The starting design was an antibody Fv, made of a VH and a VL domain, directed at a bacterial single-stranded DNA-binding protein. All structures and binding effects described here were computed, and none has been tested by experiment.

Target sequence: MSQYSINRVVLVGRLTQDPELRALPSGTSVCAMRIACNSRQRDADGTYSERPNYFDVSSFGAAGENVAEFMRKGSRVAIDGRLEWREWEAEQKKRQAVSIVADSVMFLDSPGERRAEEGGELAGVGAGGADDGLDF

Starting design: VH: EVKLVESGEGLVKPGGSLKLSCAASGFTVSKHIMSWVRQTPEKRLDWVAYIAISSDLAYYADTVKGRFTISRDNARNTLYLQMSSLKSEDTAMYYCTRSTIESSNSVMDVWGTGTTVTVSS VL: DIVMTQSQKFMSTSVGDRVSVTCKASQNIGNYLAWYQQKSGQSPKVVIYSASSRYSGVPDRFTGSGSGTDFTLTISNVQSEDLAEYFCHQSKRFPRTFGGGTKLEIK

The predicted pose of the binder on its target:
Amino acid sequence: MSQYSINRVVLVGRLTQDPELRALPSGTSVCAMRIACNSRQRDADGTYSERPNYFDVSSFGAAGENVAEFMRKGSRVAIDGRLEWREWEAEQKKRQAVSIVADSVMFLDSPGERRAEEGGELAGVGAGGADDGLDF
Amino acid sequence: EVKLVESGEGLVKPGGSLKLSCAASGFTVSKHIMSWVRQTPEKRLDWVAYIAISSDLAYYADTVKGRFTISRDNARNTLYLQMSSLKSEDTAMYYCTRSTIESSNSVMDVWGTGTTVTVSS
Amino acid sequence: DIVMTQSQKFMSTSVGDRVSVTCKASQNIGNYLAWYQQKSGQSPKVVIYSASSRYSGVPDRFTGSGSGTDFTLTISNVQSEDLAEYFCHQSKRFPRTFGGGTKLEIK
């Protein structure tokens, strides 16, 4: 039964493009994000380099509308969500994809324009009450 | 009929405080991005503060940060602007606005009638 | 901050004419541009959003064009009720900023 499963994704990264908001037939808003979340890789010579990872993340309802309003290309974000798998047919072949659905979105770049002084940052981020950082 | 009505106009001395109210009807305040925009005597429009759909998320102009607080009372369907440490440059007509997102773009589609704040000695 | 510049503070026109109000952004704002109309003694009202989309109830004679940094609001067949001040507004980045306004006068 699905209630015994664990399905959680946590990411911290930056938007690679402006978020896109659309409405579902139900009237629910869906906001699409693409998040760069780079990994460090050790090269053959012992030095380190960054490997880019790009993840598509959807946010629904009020959270999605807030993402569309406040975030832009380059915005820093933390998400807590789940994986969603789907399958379809295209050109008579089965295709599959995994995407991420956000349950929570934290806006980490409150001074993304420095102008949003910490008083204008996203309130309620984590129990510690961060002023502009990665606070859970 | 969608409507926003501001109140709390006043004449205050520099350093004083004032609280503006914005009563909404015809829609639910908690389901929209709400904001305050002011118009100076020179007719320049300046945004002041935004409040997100969640009640705790707010964003302020640098010129008012630390002095003004936007808040929302969902039970009363009312938006507030608490102003303190007022300066002469805060003199303006204050509008509350409702934003809607059309085609991924924000638009202030409802404006109140405005309320006047005058700061002078 | 993104500066929105409306280089003409005043423009005169006649009923039936075609007039264009320009707005320049100091940075690329894509289509995150709206136009607001403010008649004397009234609060602003949105006319154009997303640079070129007319808001509900706005007459066909109002058109918006441009993207990136250069934007134009064009009013064809100007009517006396179009006498107002017009402001552009960017929603690309905080702080959200308005142009300085262009007052349209009828001769």

Numbering runs sequentially along each chain. Binder residues are marked VH or VL, and unmarked residues belong to the target. The Fv sat over the target's helical stretch from A62 to F70. CDR-H2 lay along this stretch and reached F107, CDR-H3 met L21, E65 and E69, and the VL loops touched D18, E69, F70 and R72. Each trial altered the best design so far, called the template.

## Trial 1: VL R96Q

VL R96, in CDR-L3, formed a salt bridge with E69 and hydrogen-bonded to its backbone, while lying near the like-charged R72. Under R96Q, predicted affinity for the target fell sharply. The variant could not be placed reliably, suggesting that this template depended on a positive partner for E69.

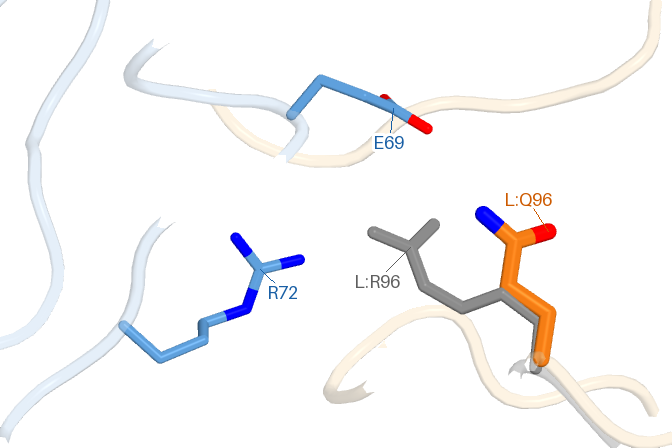
VL R96Q overlaid on the template's pose near E69 and R72, with the old side chain gray, the new one orange and target residues blue. The close-ups each come from a single predicted structure, whose polar contacts are dashed; the text follows the consensus of the predictions, so the two can differ.

## Trial 2: VH I53A, VL R96Q

R96Q was paired with I53A in CDR-H2, where the isoleucine rested against A62, E65 and N66 and its backbone hydrogen-bonded to N66. The variant was predicted to lose much affinity. No dependable pose emerged, and since R96Q alone had done the same, little could be learned about alanine.

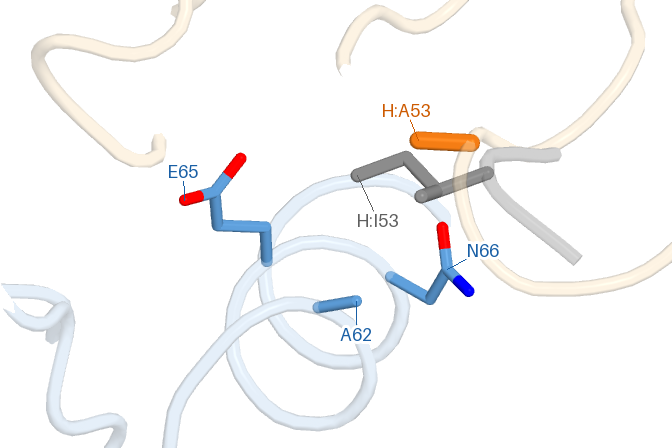
VH I53A overlaid on the template's pose near A62, E65 and N66.

## Trial 3: VH I101V, VL R96T

Valine replaced VH I101, which lay against L21 and E65 from CDR-H3, and threonine replaced the arginine bridging to E69. The prediction was a large loss of affinity. The pose was again uncertain. Removal of the charge was a plausible cause, although the shorter valine may have contributed.

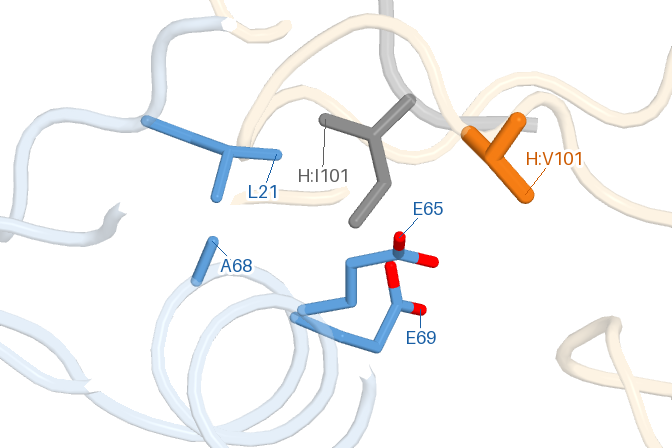
VH I101V overlaid on the template's pose near L21, E65, A68 and E69.

## Trial 4: VH A52N

VH A52, in CDR-H2, pressed its methyl group against F70. The replacement A52N was predicted to destabilize the complex. No trustworthy pose was obtained, but a larger, polar amide probably suited this close aromatic contact poorly.

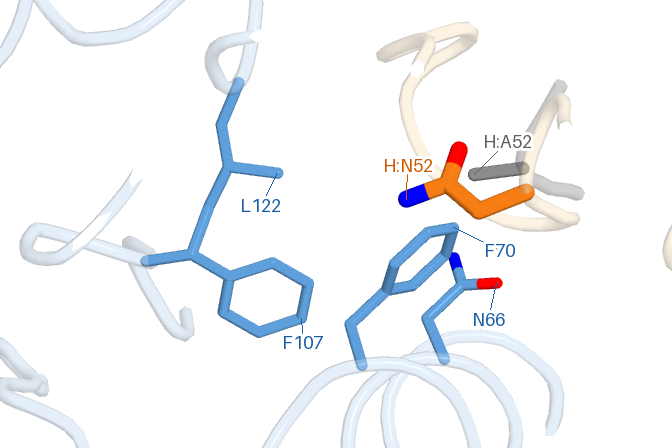
VH A52N overlaid on the template's pose near N66, F70, F107 and L122.

## Trial 5: VH I101L

VH I101, the contact with L21 and E65, became its isomer leucine. In this mutant, predicted binding was preserved. The pose shifted, and leucine kept those partners while also reaching E69, so an aliphatic side chain of equal size apparently served as well. The template retained isoleucine.

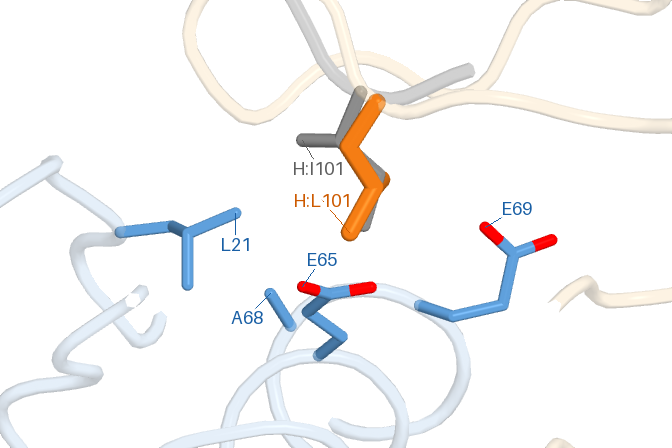
VH I101L with L21, E65, A68 and E69.

## Trial 6: VH Y50K, VH I53A

VH Y50, in CDR-H2, only grazed E69. It became lysine, while I53A shortened the side chain lying on A62, E65 and N66. Under these replacements, predicted affinity rose, and the variant became the template.

In a shifted pose, VH K50 lay against E69 and F70 and formed a salt bridge with E69. VH A53 gave up the isoleucine's packing but kept the backbone hydrogen bond to N66. Lysine offers both a hydrocarbon stem and a charged tip, which plausibly suited this aromatic and acidic patch, although neither replacement was tested alone.

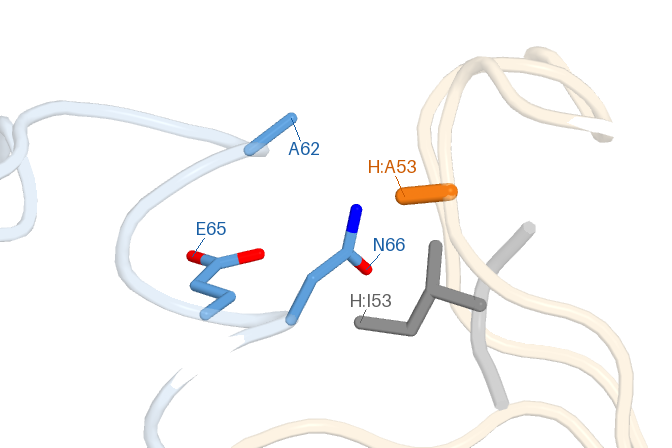
VH I53A with A62, E65 and N66.

## Trial 7: VH L57F

In the new template, VH L57 of CDR-H2 made only a glancing contact with P111. The L57F variant gained predicted affinity and was carried forward.

Phenylalanine nestled against F70, F107 and P111. As the pose adjusted, VL F94 also reached P111, while VH I33 and VH Y59 left F70. The broad ring probably covered this hydrophobic cluster more fully than leucine could.

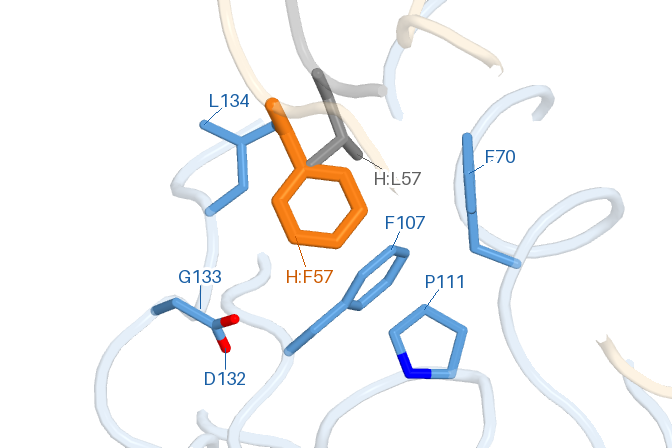
VH L57F with F70, F107, P111 and D132 to L134.

## Trial 8: VH K50Y, VH S54G, VH F57L

Two reversions removed the lysine bridging to E69 and the ring against F70, F107 and P111, while S54G removed a serine that brushed A62. A large loss of affinity was predicted. The pose could not be resolved. This fitted the proposed roles of VH K50 and VH F57, though glycine may also have loosened the loop.

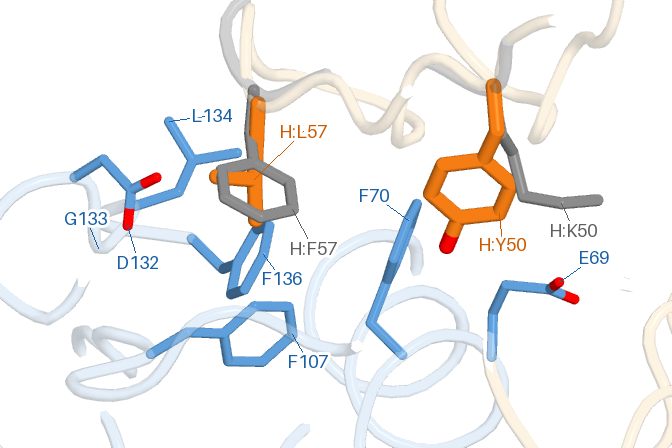
VH F57L and K50Y overlaid on the template's pose near E69, F70 and F107.

## Trial 9: VH S104L

VH S104, in CDR-H3, hydrogen-bonded to the backbone of L21. In the model, S104L destabilized the complex. Leucine, which has no hydroxyl, only skimmed L21. The pose moved and VH S55 bonded to the backbone of D135, which apparently did not compensate for the lost bond or the added bulk.

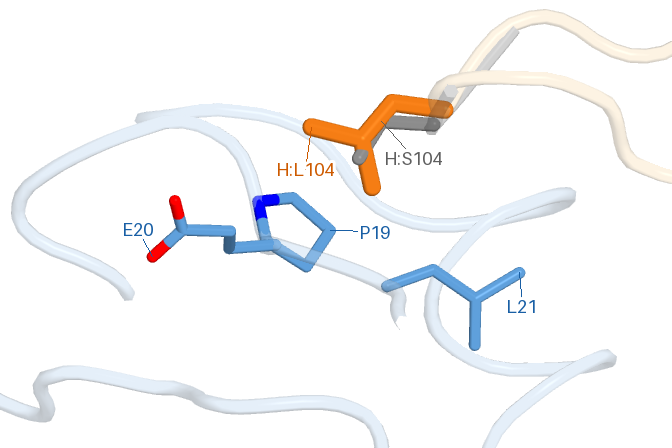
VH S104L with P19, E20 and L21.

## Trial 10: VH A58S, VH N105G, VL R93L

VH A58 and VH N105 had no lasting target contact, whereas VL R93 in CDR-L3 formed a salt bridge with E117. With A58S, N105G and R93L together, predicted binding was diminished.

None of the new residues engaged the target steadily. In the altered pose, VH I33 regained F70, but VH S104 lost its bond to L21 and VL Y32 left D18. The missing salt bridge may have mattered, but its effect was not isolated.

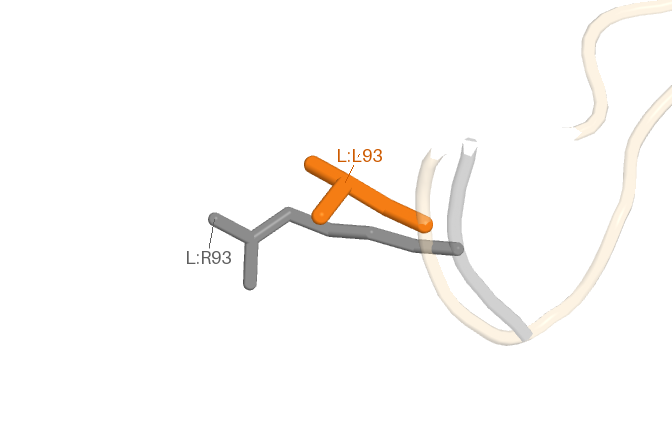
VL R93L, with the earlier binder overlaid on the new pose and no target residue near enough to draw.

## Trial 11: VH I33M, VH A53P, VH I101V

These replacements affected VH I33 of CDR-H1, lying on E65 and E69, VH A53, bonded through its backbone to N66, and VH I101, against L21, E65 and E69. Predicted affinity dropped steeply. No reliable pose was found. Proline restricts the backbone and lacks an amide hydrogen, so it may have disrupted the N66 bond, but either aliphatic change could share responsibility.

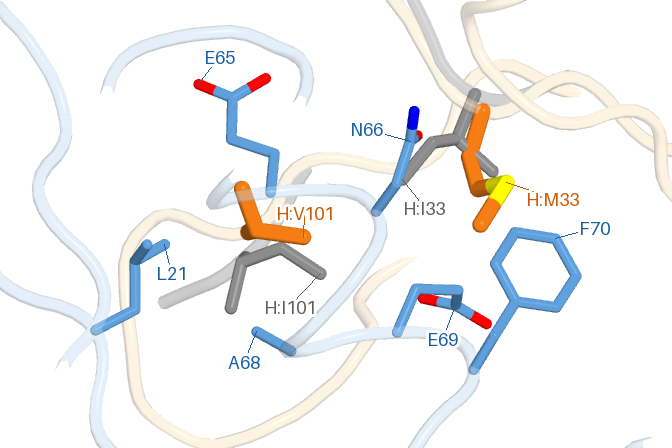
VH I101V and I33M overlaid on the template's pose near L21, E65, E69 and F70.

## Trial 12: VH E102H, VH N105G, VL R96Q

E102H and N105G altered CDR-H3 residues without stable target contacts, and R96Q removed the arginine bridging to E69 near R72. The variant was predicted to gain affinity and became the template.

VL Q96 hydrogen-bonded to E69, VH H102 lightly touched L21, and VH G105 stayed clear. VH I33 reached F70 and VH Y59 bonded to the backbone of P111. Meanwhile, the VH S104 bond and the VL Y32 contacts with D18 disappeared, and VL K92 neared the like-charged R72.

Unlike in trial 1, VH K50 now supplied a positive partner for E69. Glutamine could therefore plausibly keep a polar contact while easing repulsion from R72. Removing an acid near the target's glutamates through E102H may also have helped, so the gain belonged to the combination.

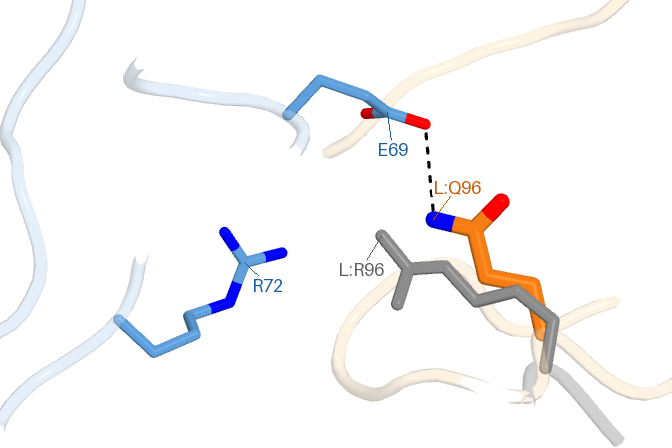
VL R96Q with E69 and R72.

## Trial 13: VH S54F, VH Y59L, VL F94W

VH S54 had no persistent contact, VH Y59 lay along S110 and P111 and bonded to the latter's backbone, and VL F94 rested on F70 and P111. For S54F, Y59L and F94W together, the prediction was a large affinity loss.

VH F54 met A62 and VH L59 met F70 and P111, but VL W94 left its hydrophobic partners and merely brushed R72. The shifted pose gave VH K50 and VH F57 extra contacts, yet broke the VL S91 backbone bond to R72 and the VL K92 salt bridge with D18. Added bulk may have displaced CDR-L3.

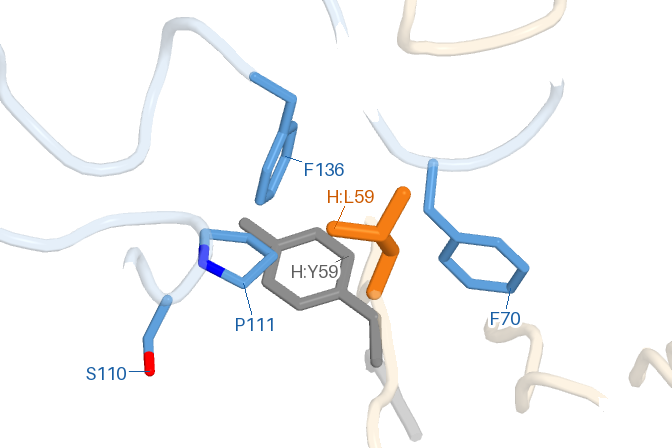
VH Y59L with F70, S110, P111 and F136.

## Trial 14: VH I33V, VH S106N

VH I33, against E69 and F70, became valine, and VH S106, hydrogen-bonded to E69, became asparagine. The pair was predicted to destabilize the complex severely.

Both new residues kept those contacts, and VH N106 and VL F94 now pressed against E69. The pose shifted and VH Y59 lost its bond to P111. Crowding around E69 was possible, but the contacts did not explain so large a loss.

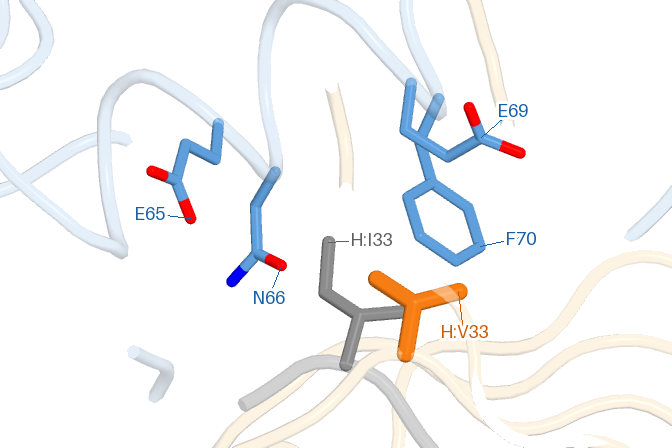
VH I33V with E65, N66, E69 and F70.

## Trial 15: VH Y59N, VL Y32M

Y59N removed the tyrosine contacting S110 and P111, and Y32M removed a CDR-L1 ring that just reached R72. Predicted binding was preserved, and the template was kept. VH N59 touched F70 instead, while VL M32 made no steady contact, suggesting that neither tyrosine was essential.

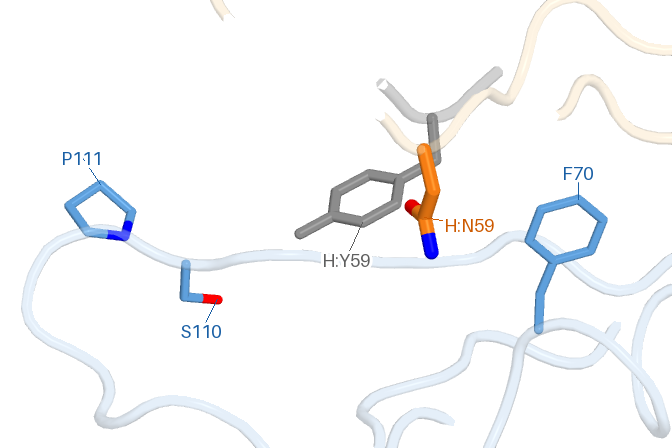
VH Y59N with F70, S110 and P111.

## Trial 16: VH A52P, VH S103V

Proline replaced VH A52, against F70, and valine replaced VH S103, at the edge of L21. Under these replacements, predicted affinity fell greatly.

VH P52 still met F70, VH V103 touched R22 and VH Y59 reached F70. However, the pose changed, VH K50 no longer lay closely against E69, and VH F57 left F70 and P111. Proline may have distorted CDR-H2, although valine's share was unknown.

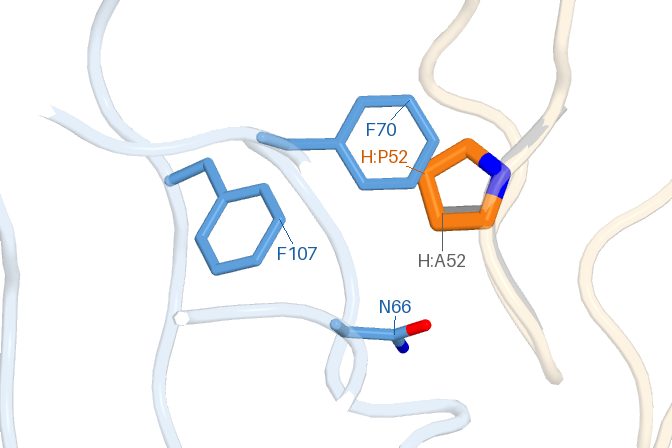
VH A52P near N66, F70 and F107, with the earlier binder overlaid on the new pose.

## Trial 17: VH Y59T

VH Y59, with its S110 contact and hydrogen bond to P111, became threonine. The variant kept its predicted affinity, and the template stood. Threonine touched F70 and P111 without the bond, suggesting again that a smaller residue could offset its loss by reaching F70.

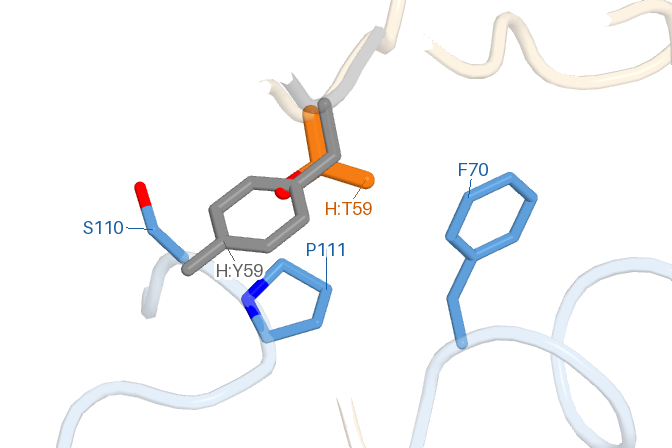
VH Y59T with F70, S110 and P111.

## What the target favored

The best design came from trial 12 and carried VH Y50K, I53A, L57F, E102H and N105G with VL R96Q. It was predicted to bind far better than the starting design, through a confidently modeled interface.

Final design: VH: EVKLVESGEGLVKPGGSLKLSCAASGFTVSKHIMSWVRQTPEKRLDWVAKIAASSDFAYYADTVKGRFTISRDNARNTLYLQMSSLKSEDTAMYYCTRSTIHSSGSVMDVWGTGTTVTVSS VL: DIVMTQSQKFMSTSVGDRVSVTCKASQNIGNYLAWYQQKSGQSPKVVIYSASSRYSGVPDRFTGSGSGTDFTLTISNVQSEDLAEYFCHQSKRFPQTFGGGTKLEIK

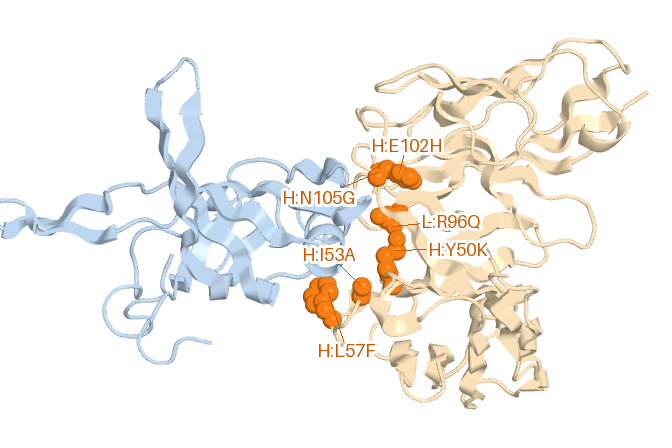
The final complex, with the target pale blue, the binder pale orange and side chains differing from the start as orange spheres.

The predictions favored an interface centered on E69 and F70. E69 called for a positive partner, supplied by lysine at VH 50, with hydrogen bonds from VH S106 and VL Q96. The cluster of F70, F107 and P111 favored phenylalanine at VH 57, supported by VL F94, VH I33 and a small alanine at VH 52. Isoleucine or leucine suited VH 101 beside L21 and E65. Backbone bonds from VH A53 to N66 and from VL S91 and VL K92 to R72 held the edges, along with the salt bridge from VL K92 to D18. VH 59 tolerated smaller polar residues.

The predictions argued against leaving E69 without a positive partner, and against asparagine at VH 52 or leucine at VH 104. Proline at VH 52 or 53, valine at VH 33 or 101, asparagine at VH 106 and tryptophan at VL 94 also warranted caution, though each was tested only alongside other replacements.